A nanobody against a YlxR domain-containing protein

The surface this nanobody covers is made mostly of strands and loops. Valines, leucines and a proline give it a hydrophobic character, and among them lie polar and charged side chains, including an arginine at the end of a helix. It belongs to our target, a YlxR domain-containing protein from Actinomycetota. Nothing here comes from a measurement: the structures and the effects on binding are all predictions.

The target sequence is: MNPVRTCIGCRSRSQKNVLLRIVSVDSQVVVDVNAVLPGRGAWIHPTRACFDSAVKRRAFGRAFRVSSSLDTQPLENRLNG

The nanobody starts as: DVQLVESGGGLVQPGGSLRLSCAASGFTGSIEVMGWFRQAPGKEREFIGAIIWSSGSTFYAVSVKGRFTISRDNSKNTLYLQMNSLRPEDTAVYYCAAFVYDRSTRKDSLYWGQGTLVTVSS

The two are predicted to dock like this:
């Protein structure tokens, strides 16, 4: 069975293989698909819709338990389309 | 495919300094992150630090913060690790790693170098 995770953008449950694993490092959101970087992981569909939803709802800060603003440009560069 | 070639390892006394280089070549995607890891005999590979290629922002493991500095040279696709105030516990094989994204195939790849040995001993 493939593990299932919740997308922080749309809040739908999906298999891990369609989601991007992301971490927060030095106030930046970075893709870490092989889970080799330190830090708490979160999962998101690599789509504009899910990214925009996560930004609007401030989901990145909640997922990583940070109150400061995060630079999401590294993730934004990775969206499909 | 991306090739990563580390250099600069060697024998150094405690308190000394050493600079490692990692030359990246052959990549067809974009480098997103490059970083340094190390592995001492009988231990698991340990994260040392990394740089986000586009912004130049760096981050480090607590064990090396303040002693090690990561930098890059974009024109040469080369990653550096400046190691200062070296201790015997820094003895390990040091590995360069590259996180590469190919937008055309939408594939993430993690590439590793072959490693360079650093020995800190009196």
């Amino acid at each position: 069975m493939n593990p299932v995770r919740t997308c922080i953008g749309c809040r739908s449950r999906s298999q891990k293989n369609v989601l991007l694993r992301i971490v927060s490092v030095d106030s930046q959101v970075v893709v870490d698909v092989n889970a080799v970087l330190p830090g708490r992981g979160a999962w998101i569909h690599p789509t504009r819709a899910c990214f925009d939803s996560a930004v609007k709802r401030r989901a990145f800060g909640r997922a990583f338990r940070v109150s400061s603003s995060l630079d999401t440009q590294p993730l934004e560069n990775r969206l499909n389309g | 495919d991306v090739q990563l070639v580390e250099s600069g390892g060697g024998l150094v006394q405690p308190g000394g300094s050493l600079r490692l280089s990692c030359a990246a070549s052959g990549f067809t995607g974009s480098i997103e992150v490059m970083g340094w890891f190390r592995q001492a005999p009988g231990k698991e590979r340990e994260f040392i630090g990394a740089i986000i290629w586009s912004s130049g922002s760096t981050f480090y493991a607590v064990s090396v913060k303040g002693r090690f500095t990561i930098s890059r040279d974009n024109s040469k696709n080369t990653l550096y690790l400046q190691m200062n105030s070296l201790r015997p516990e820094d003895t390990a094989v040091y590995y360069c790693a590259a996180f590469v994204y190919d937008r055309s195939t939408r594939k993430d790849s993690l590439y590793w170098g072959q490693g360079t040995l650093v020995t800190v001993s009196s």

In the starting model, the nanobody's second binding loop, CDR2, lies against the target's Val25, Gln28 and Val30. Two framework residues, Phe37 and Phe47, cover target residues Val36, Leu37 and Pro38. CDR3 reaches from the target loop around Val33 to Arg78, which CDR1 also touches.

Each design makes one or more replacements in the best nanobody so far, which we will call the parent sequence, and is compared with it. Replacements are carried forward only when the design improves on that parent.

We begin with Ser55→Thr, Phe99→Leu and Tyr101→Ile. Ser55, in CDR2, hydrogen-bonds to the target's Gln28, while in CDR3 Phe99 rests on target Val36 and Leu37, and Tyr101 on Arg78. Predicted affinity is far lower. The nanobody can no longer be placed on the target with confidence, so we have no new contacts to read. Losing two aromatic rings may remove too much packing surface, but no single replacement can be blamed.

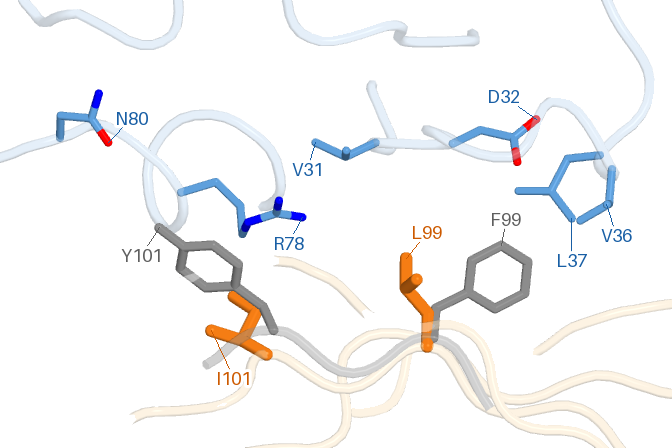
Phe99→Leu and Tyr101→Ile are overlaid on the parent's pose near target Val36, Leu37 and Arg78, with old side chains gray, new ones orange and target residues blue. Each close-up shows one of several predicted models, with close polar atoms joined by dashes; a bond that most other predictions lack is treated as absent in the text.

Now take Ile52→Leu and Trp53→Leu in CDR2, with Leu110→Pro in CDR3. Ile52 touches the target's Gln28 and Val30, Trp53 has no consistent partner, and Leu110 lies against target Asn34 and Val36. The combination is predicted to be strongly deleterious. Leu52 keeps only Val30, Pro110 just grazes Asn34, and the nanobody's Phe99 loses Leu37. Proline restricts the backbone and may distort CDR3, though its effect is not isolated.

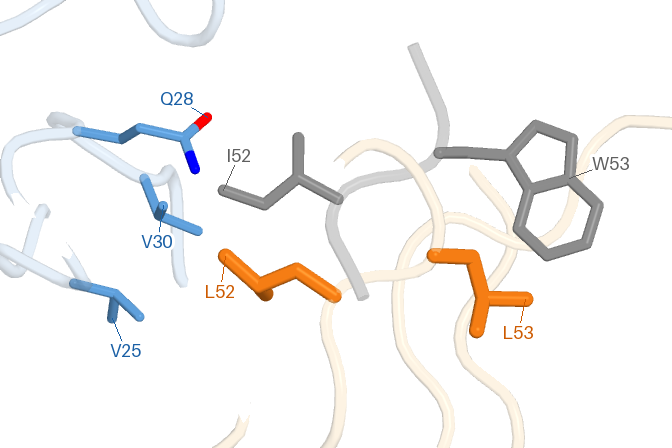
Ile52→Leu and Trp53→Leu are shown with target Val25, Gln28 and Val30.

Tyr101→Ala, on its own, removes the CDR3 ring that lies against the target's Arg78. Predicted affinity is much lower, and no reliable bound arrangement emerges. An aromatic face is a good partner for arginine's flat, positively charged end, and alanine's methyl group is probably too small to stand in for it.

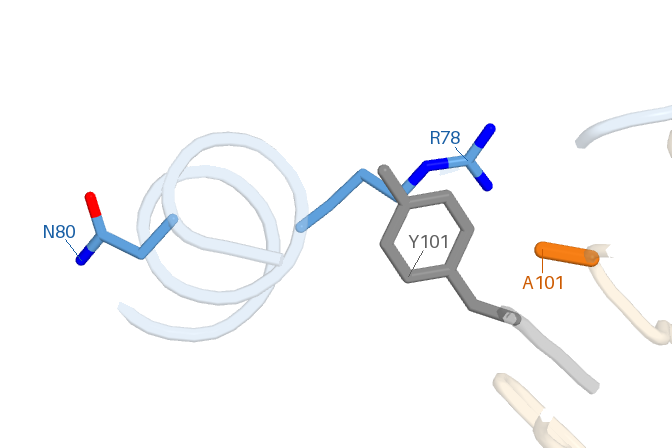
Tyr101→Ala is shown with target Arg78 and Asn80.

The next design combines Glu32→Asp in CDR1 with Asp108→Trp and Leu110→Ser in CDR3. Glu32 touches the target's Arg78; Asp108 forms a salt bridge with that arginine and contacts Val33; Leu110 covers target Asn34 and Val36. Together they are predicted to be severely deleterious. The binding position becomes uncertain, perhaps because both acids near Arg78 are altered just as a hydrophobic contact is given up.

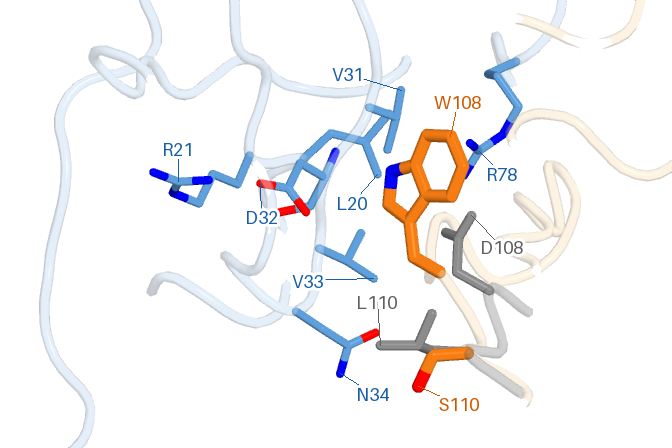
Asp108→Trp and Leu110→Ser are overlaid on the parent's pose near target Val33, Asn34 and Arg78.

Consider Ile52→Ser, Phe99→Ile and Leu110→Ser. On the target, the isoleucine meets Gln28 and Val30, the phenylalanine Val36 and Leu37, and the leucine Asn34 and Val36. Here predicted affinity is far lower, and the modelled complex is too uncertain to interpret. Three hydrophobic side chains shrink at once, two of them becoming polar, which plausibly leaves too little to cover the target's nonpolar surface.

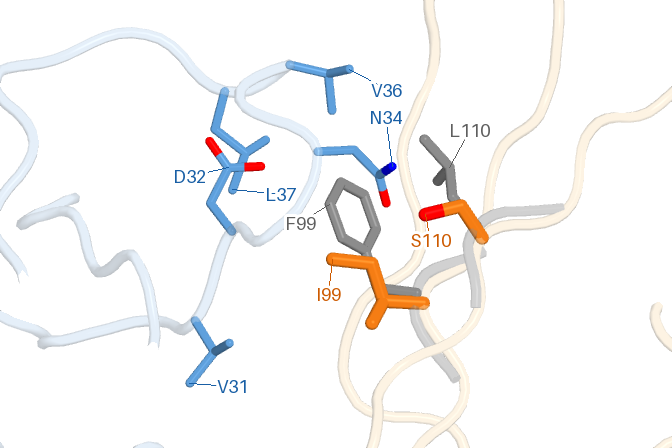
Phe99→Ile and Leu110→Ser are overlaid on the parent's pose near target Asn34, Val36 and Leu37.

Arg106→Asn changes a CDR3 residue that brushes Asn80 and Gly81 at the end of the target chain. This is predicted to be neutral, so the starting nanobody remains the parent sequence. Asn106 makes similarly faint contact with target Arg78 and Asn80, suggesting that neither side chain contributes much in this setting.

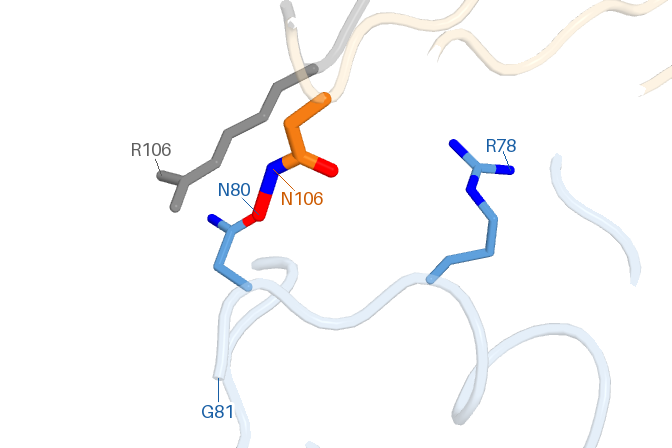
Arg106→Asn appears beside target Arg78, Asn80 and Gly81.

With Tyr101→Trp we return to the CDR3 ring on the target's Arg78. Predicted affinity is higher, and this design becomes the parent sequence. Trp101 lies against the same arginine, and the nanobody's Arg106 gains a hydrogen bond to that residue's backbone, although Ser55 loses its bond to target Gln28. The broader ring probably covers the arginine better, which fits the poor predictions for designs with alanine or isoleucine here.

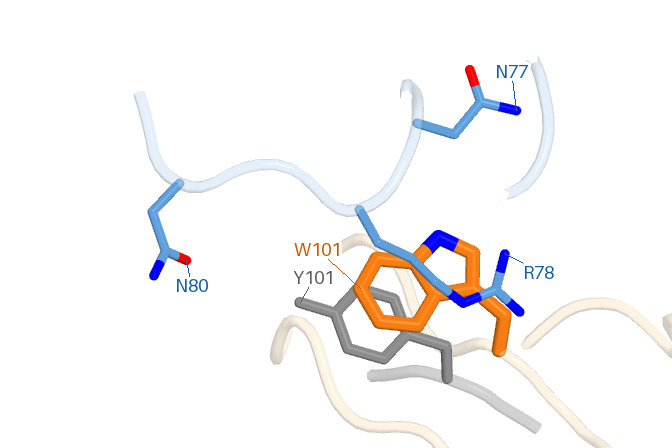
Tyr101→Trp is shown with target Asn77, Arg78 and Asn80.

Over in CDR2, Phe59→Trp alters a residue that now touches the target's Val25 and Leu37. The replacement is predicted to be beneficial, and it joins Trp101 in the parent sequence. Tryptophan has the same two partners, so the gain may come from fuller coverage of their hydrophobic side chains.

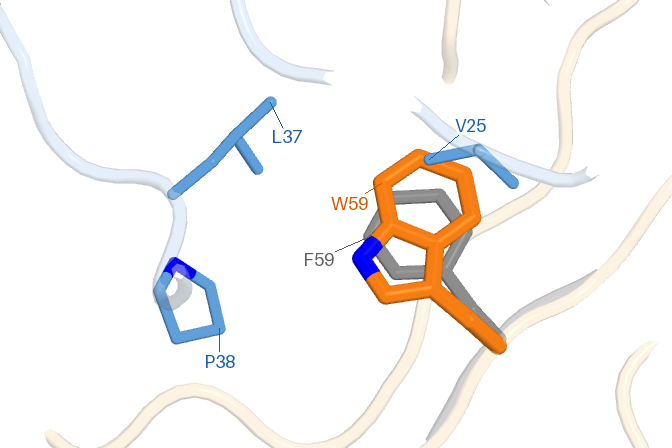
Phe59→Trp appears with target Val25, Leu37 and Pro38.

Ser30→Gly, Trp53→Leu and Phe99→Met make one change in each binding loop. Ser30 and Trp53 have no lasting contact with the target, whereas Phe99 at this point sits against its Asp32, Val33, Val36 and Leu37. This design has higher predicted affinity, and all three replacements enter the parent sequence. Gly30 and Leu53 still have no steady partner, and Met99 keeps those target contacts except Val36. Flexible methionine may fit more comfortably, but the contacts do not explain the gain, and we cannot credit any one change.

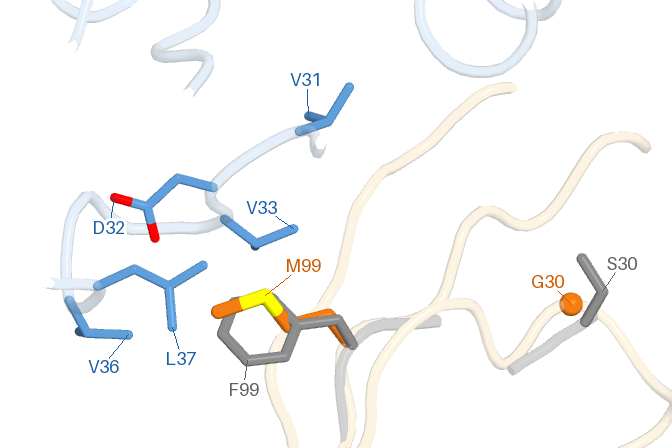
Phe99→Met and Ser30→Gly are shown with target Asp32, Val33, Val36 and Leu37.

Next come Ser57→Ile in CDR2, and Asp108→Phe and Ser109→Gly in CDR3. Ser57 hydrogen-bonds to the target's Asp26 and Gln28, Asp108 pairs with its Arg78, and Ser109 grazes its Val33. The set is predicted to be strongly deleterious. Phe108 reaches target Leu20, Val31, Val33 and Arg78, but the salt bridge is gone. Ile57 touches Asp26 without either hydrogen bond, and Arg106 loses its bond to the target backbone. The added packing seems unable to make up for these polar losses.

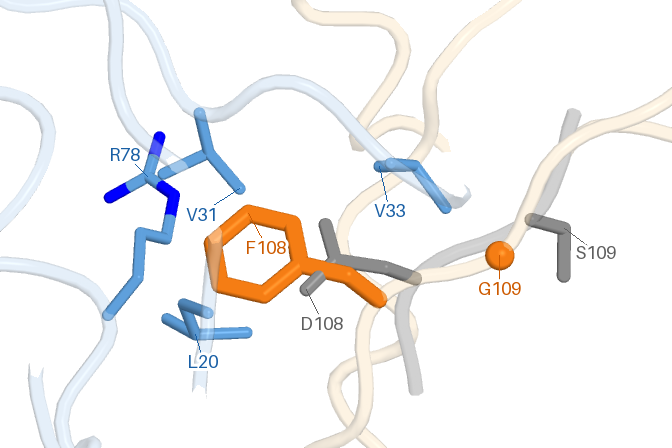
Asp108→Phe and Ser109→Gly appear with target Leu20, Val31, Val33 and Arg78.

What about Asp108→Ser alone? The aspartate touches the target's Val33 as well as forming the salt bridge to Arg78. Predicted affinity is lower. Serine retains the Val33 contact and hydrogen-bonds to the arginine, which suggests that a neutral hydrogen bond is worth less here than a pair of opposite charges.

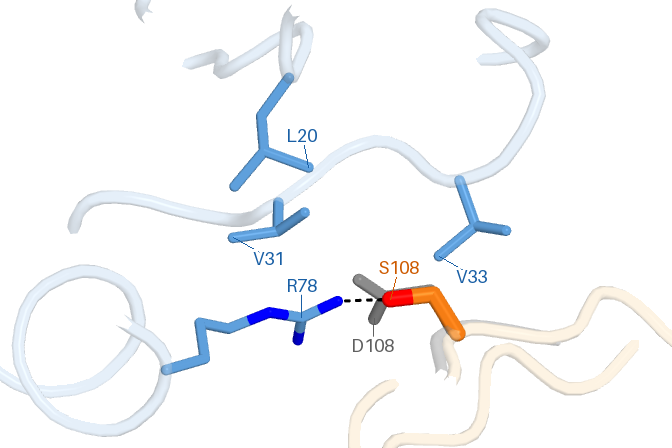
Asp108→Ser is shown near target Val33 and Arg78.

Leu110→His changes a CDR3 side chain that, in this parent, lies along the target's Val33, Asn34 and Val36. It is predicted to be deleterious. Histidine holds on to Val36 only, and the nanobody's Met99 loses Val33 too. A flat, polar ring probably follows this loop less closely than leucine does.

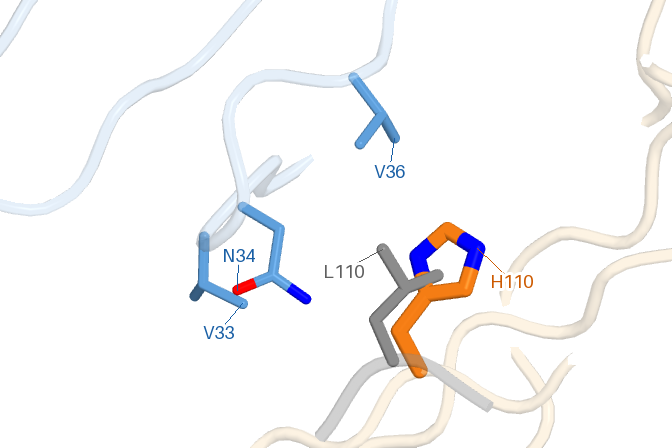
Leu110→His appears beside target Val33, Asn34 and Val36.

In CDR1, Glu32→Trp replaces an acid that now forms its own salt bridge with the target's Arg78. The result is a much lower predicted affinity. Trp32 contacts target Val30, Val31 and Arg78, and Asp108 gains packing against the arginine, but the salt bridge from position 32 and Arg106's backbone bond both disappear. Bulk appears to be a poor substitute for charge here.

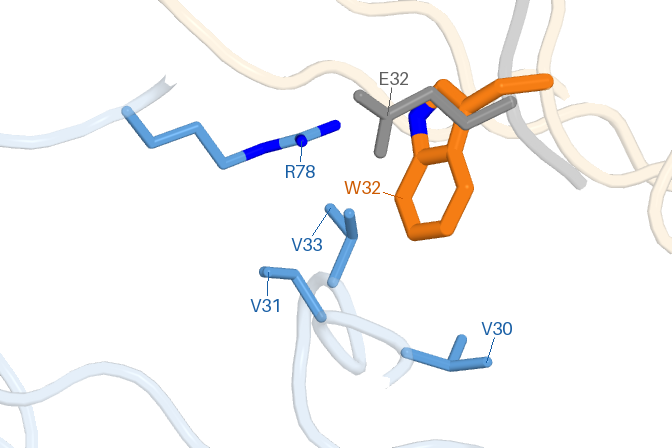
Glu32→Trp is shown with target Val30, Val31 and Arg78.

Ser109→Lys puts a long, positive side chain at a CDR3 position that only skims the target's Val33. Predicted affinity is essentially unchanged, and the parent sequence keeps its serine. Lysine makes the same marginal contact, so this side chain likely matters little to the interface.

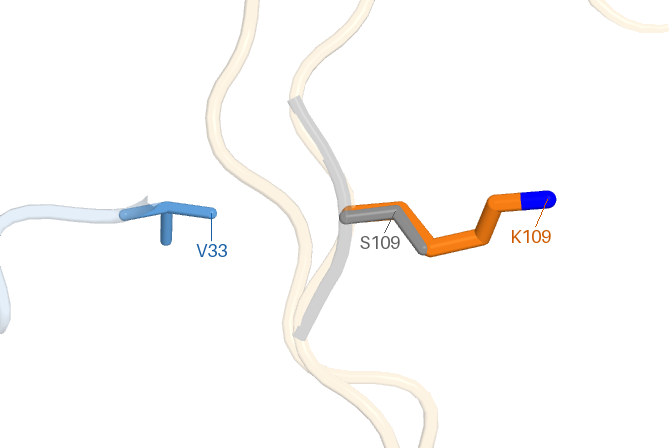
Ser109→Lys appears with target Val33.

Asp108→Tyr offers a ring with a hydroxyl in place of the acid that meets the target's Val33 and Arg78. The replacement is predicted to be deleterious. Tyrosine spreads over target Leu20, Val31, Val33 and Arg78, but forms no salt bridge. The nanobody's Arg106 loses its backbone bond, and its Arg103 comes close to Arg78. Repulsion between those positive charges may add to the cost of removing the acid.

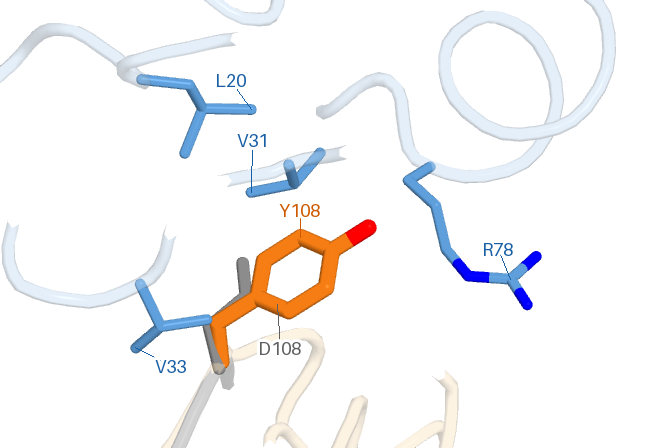
Asp108→Tyr is shown among target Leu20, Val31, Val33 and Arg78.

Asp108→Asn exchanges the same acid, salt-bridged to target Arg78 and resting on Val33, for an amide of nearly identical shape. Predicted affinity comes out lower. Asparagine still touches Val33 and hydrogen-bonds to Arg78, while Arg106's backbone bond is lost. With size almost constant, this is good reason to infer that the negative charge itself matters.

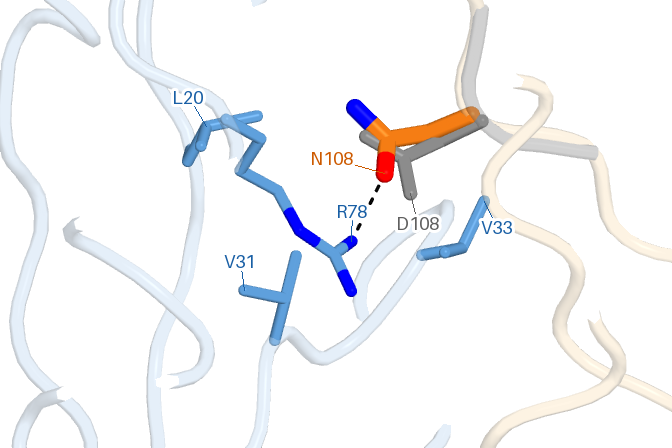
Asp108→Asn appears near target Val33 and Arg78.

Met99→His changes the CDR3 residue lying against the target's Asp32, Val33 and Leu37. This design is predicted to be deleterious. Histidine hydrogen-bonds to the backbone of target Val31 and touches Val31 and Val33, but gives up Asp32 and Leu37. The new bond apparently does not repay the lost packing and the cost of placing a polar ring among nonpolar groups.

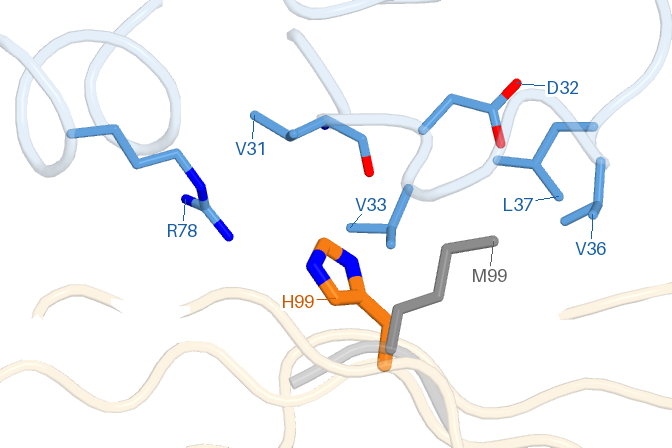
Met99→His is shown with target Val31, Asp32, Val33 and Leu37.

Now consider Ser57→Asn, Met99→Leu and Arg106→Leu. Ser57 bonds to the target's Asp26 and Gln28, Met99 contacts its Asp32, Val33 and Leu37, and Arg106 bonds to its Arg78 backbone while touching Asn80. Predicted affinity is far lower. Asn57 retains only the Gln28 bond, Leu99 only Leu37, and Leu106 has no stable contact. The interface thins in three places, and the losses probably add up.

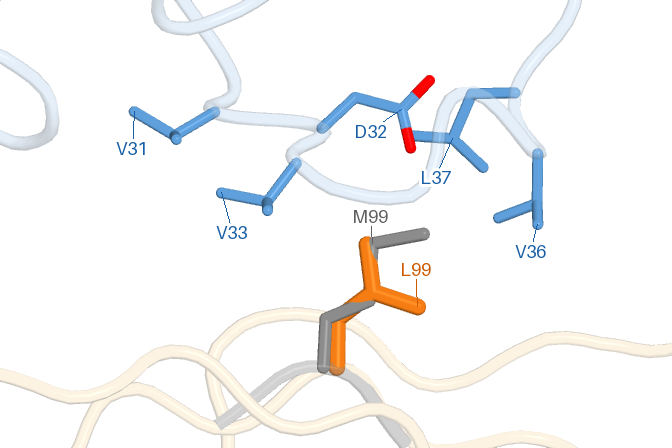
Met99→Leu appears with target Asp32, Val33 and Leu37.

The best design overall is therefore the one carrying Ser30→Gly, Trp53→Leu, Phe59→Trp, Phe99→Met and Tyr101→Trp. Its predicted affinity is far higher than that of the starting nanobody, and its interface is modelled with confidence.

Its sequence is: DVQLVESGGGLVQPGGSLRLSCAASGFTGGIEVMGWFRQAPGKEREFIGAIILSSGSTWYAVSVKGRFTISRDNSKNTLYLQMNSLRPEDTAVYYCAAMVWDRSTRKDSLYWGQGTLVTVSS

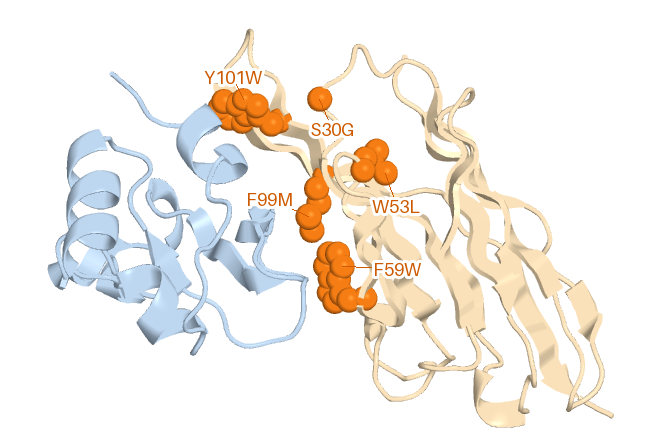
The whole final complex shows the target in pale blue and the nanobody in pale orange, with side chains that differ from the start as orange spheres.

So what does this target want from a binder? The predictions favor surrounding its Arg78 with acids at nanobody positions 32 and 108 and a broad aromatic ring at 101, preferably tryptophan. The nanobody's Arg106 adds a hydrogen bond to that arginine's backbone, although the value of this bond is never tested alone.

Across the target's hydrophobic strands and loop, the predictions favor tryptophan at binder position 59, and methionine at 99 and leucine at 110 over histidine. Ile52 and the framework's Phe37 and Phe47 complete that cover. The best model also keeps small hydrogen-bonding side chains in CDR2, with Ser55 once more bonded to target Gln28, and Ser57 to both Asp26 and Gln28. Binder positions 30, 53 and 109 make little contact and appear more tolerant.

The predictions argue against removing the ring at 101, putting polar side chains at 99 or 110, or shrinking several hydrophobic contacts together. They also disfavor trading either acid beside the target's Arg78 for a neutral residue, even one that touches more of the target.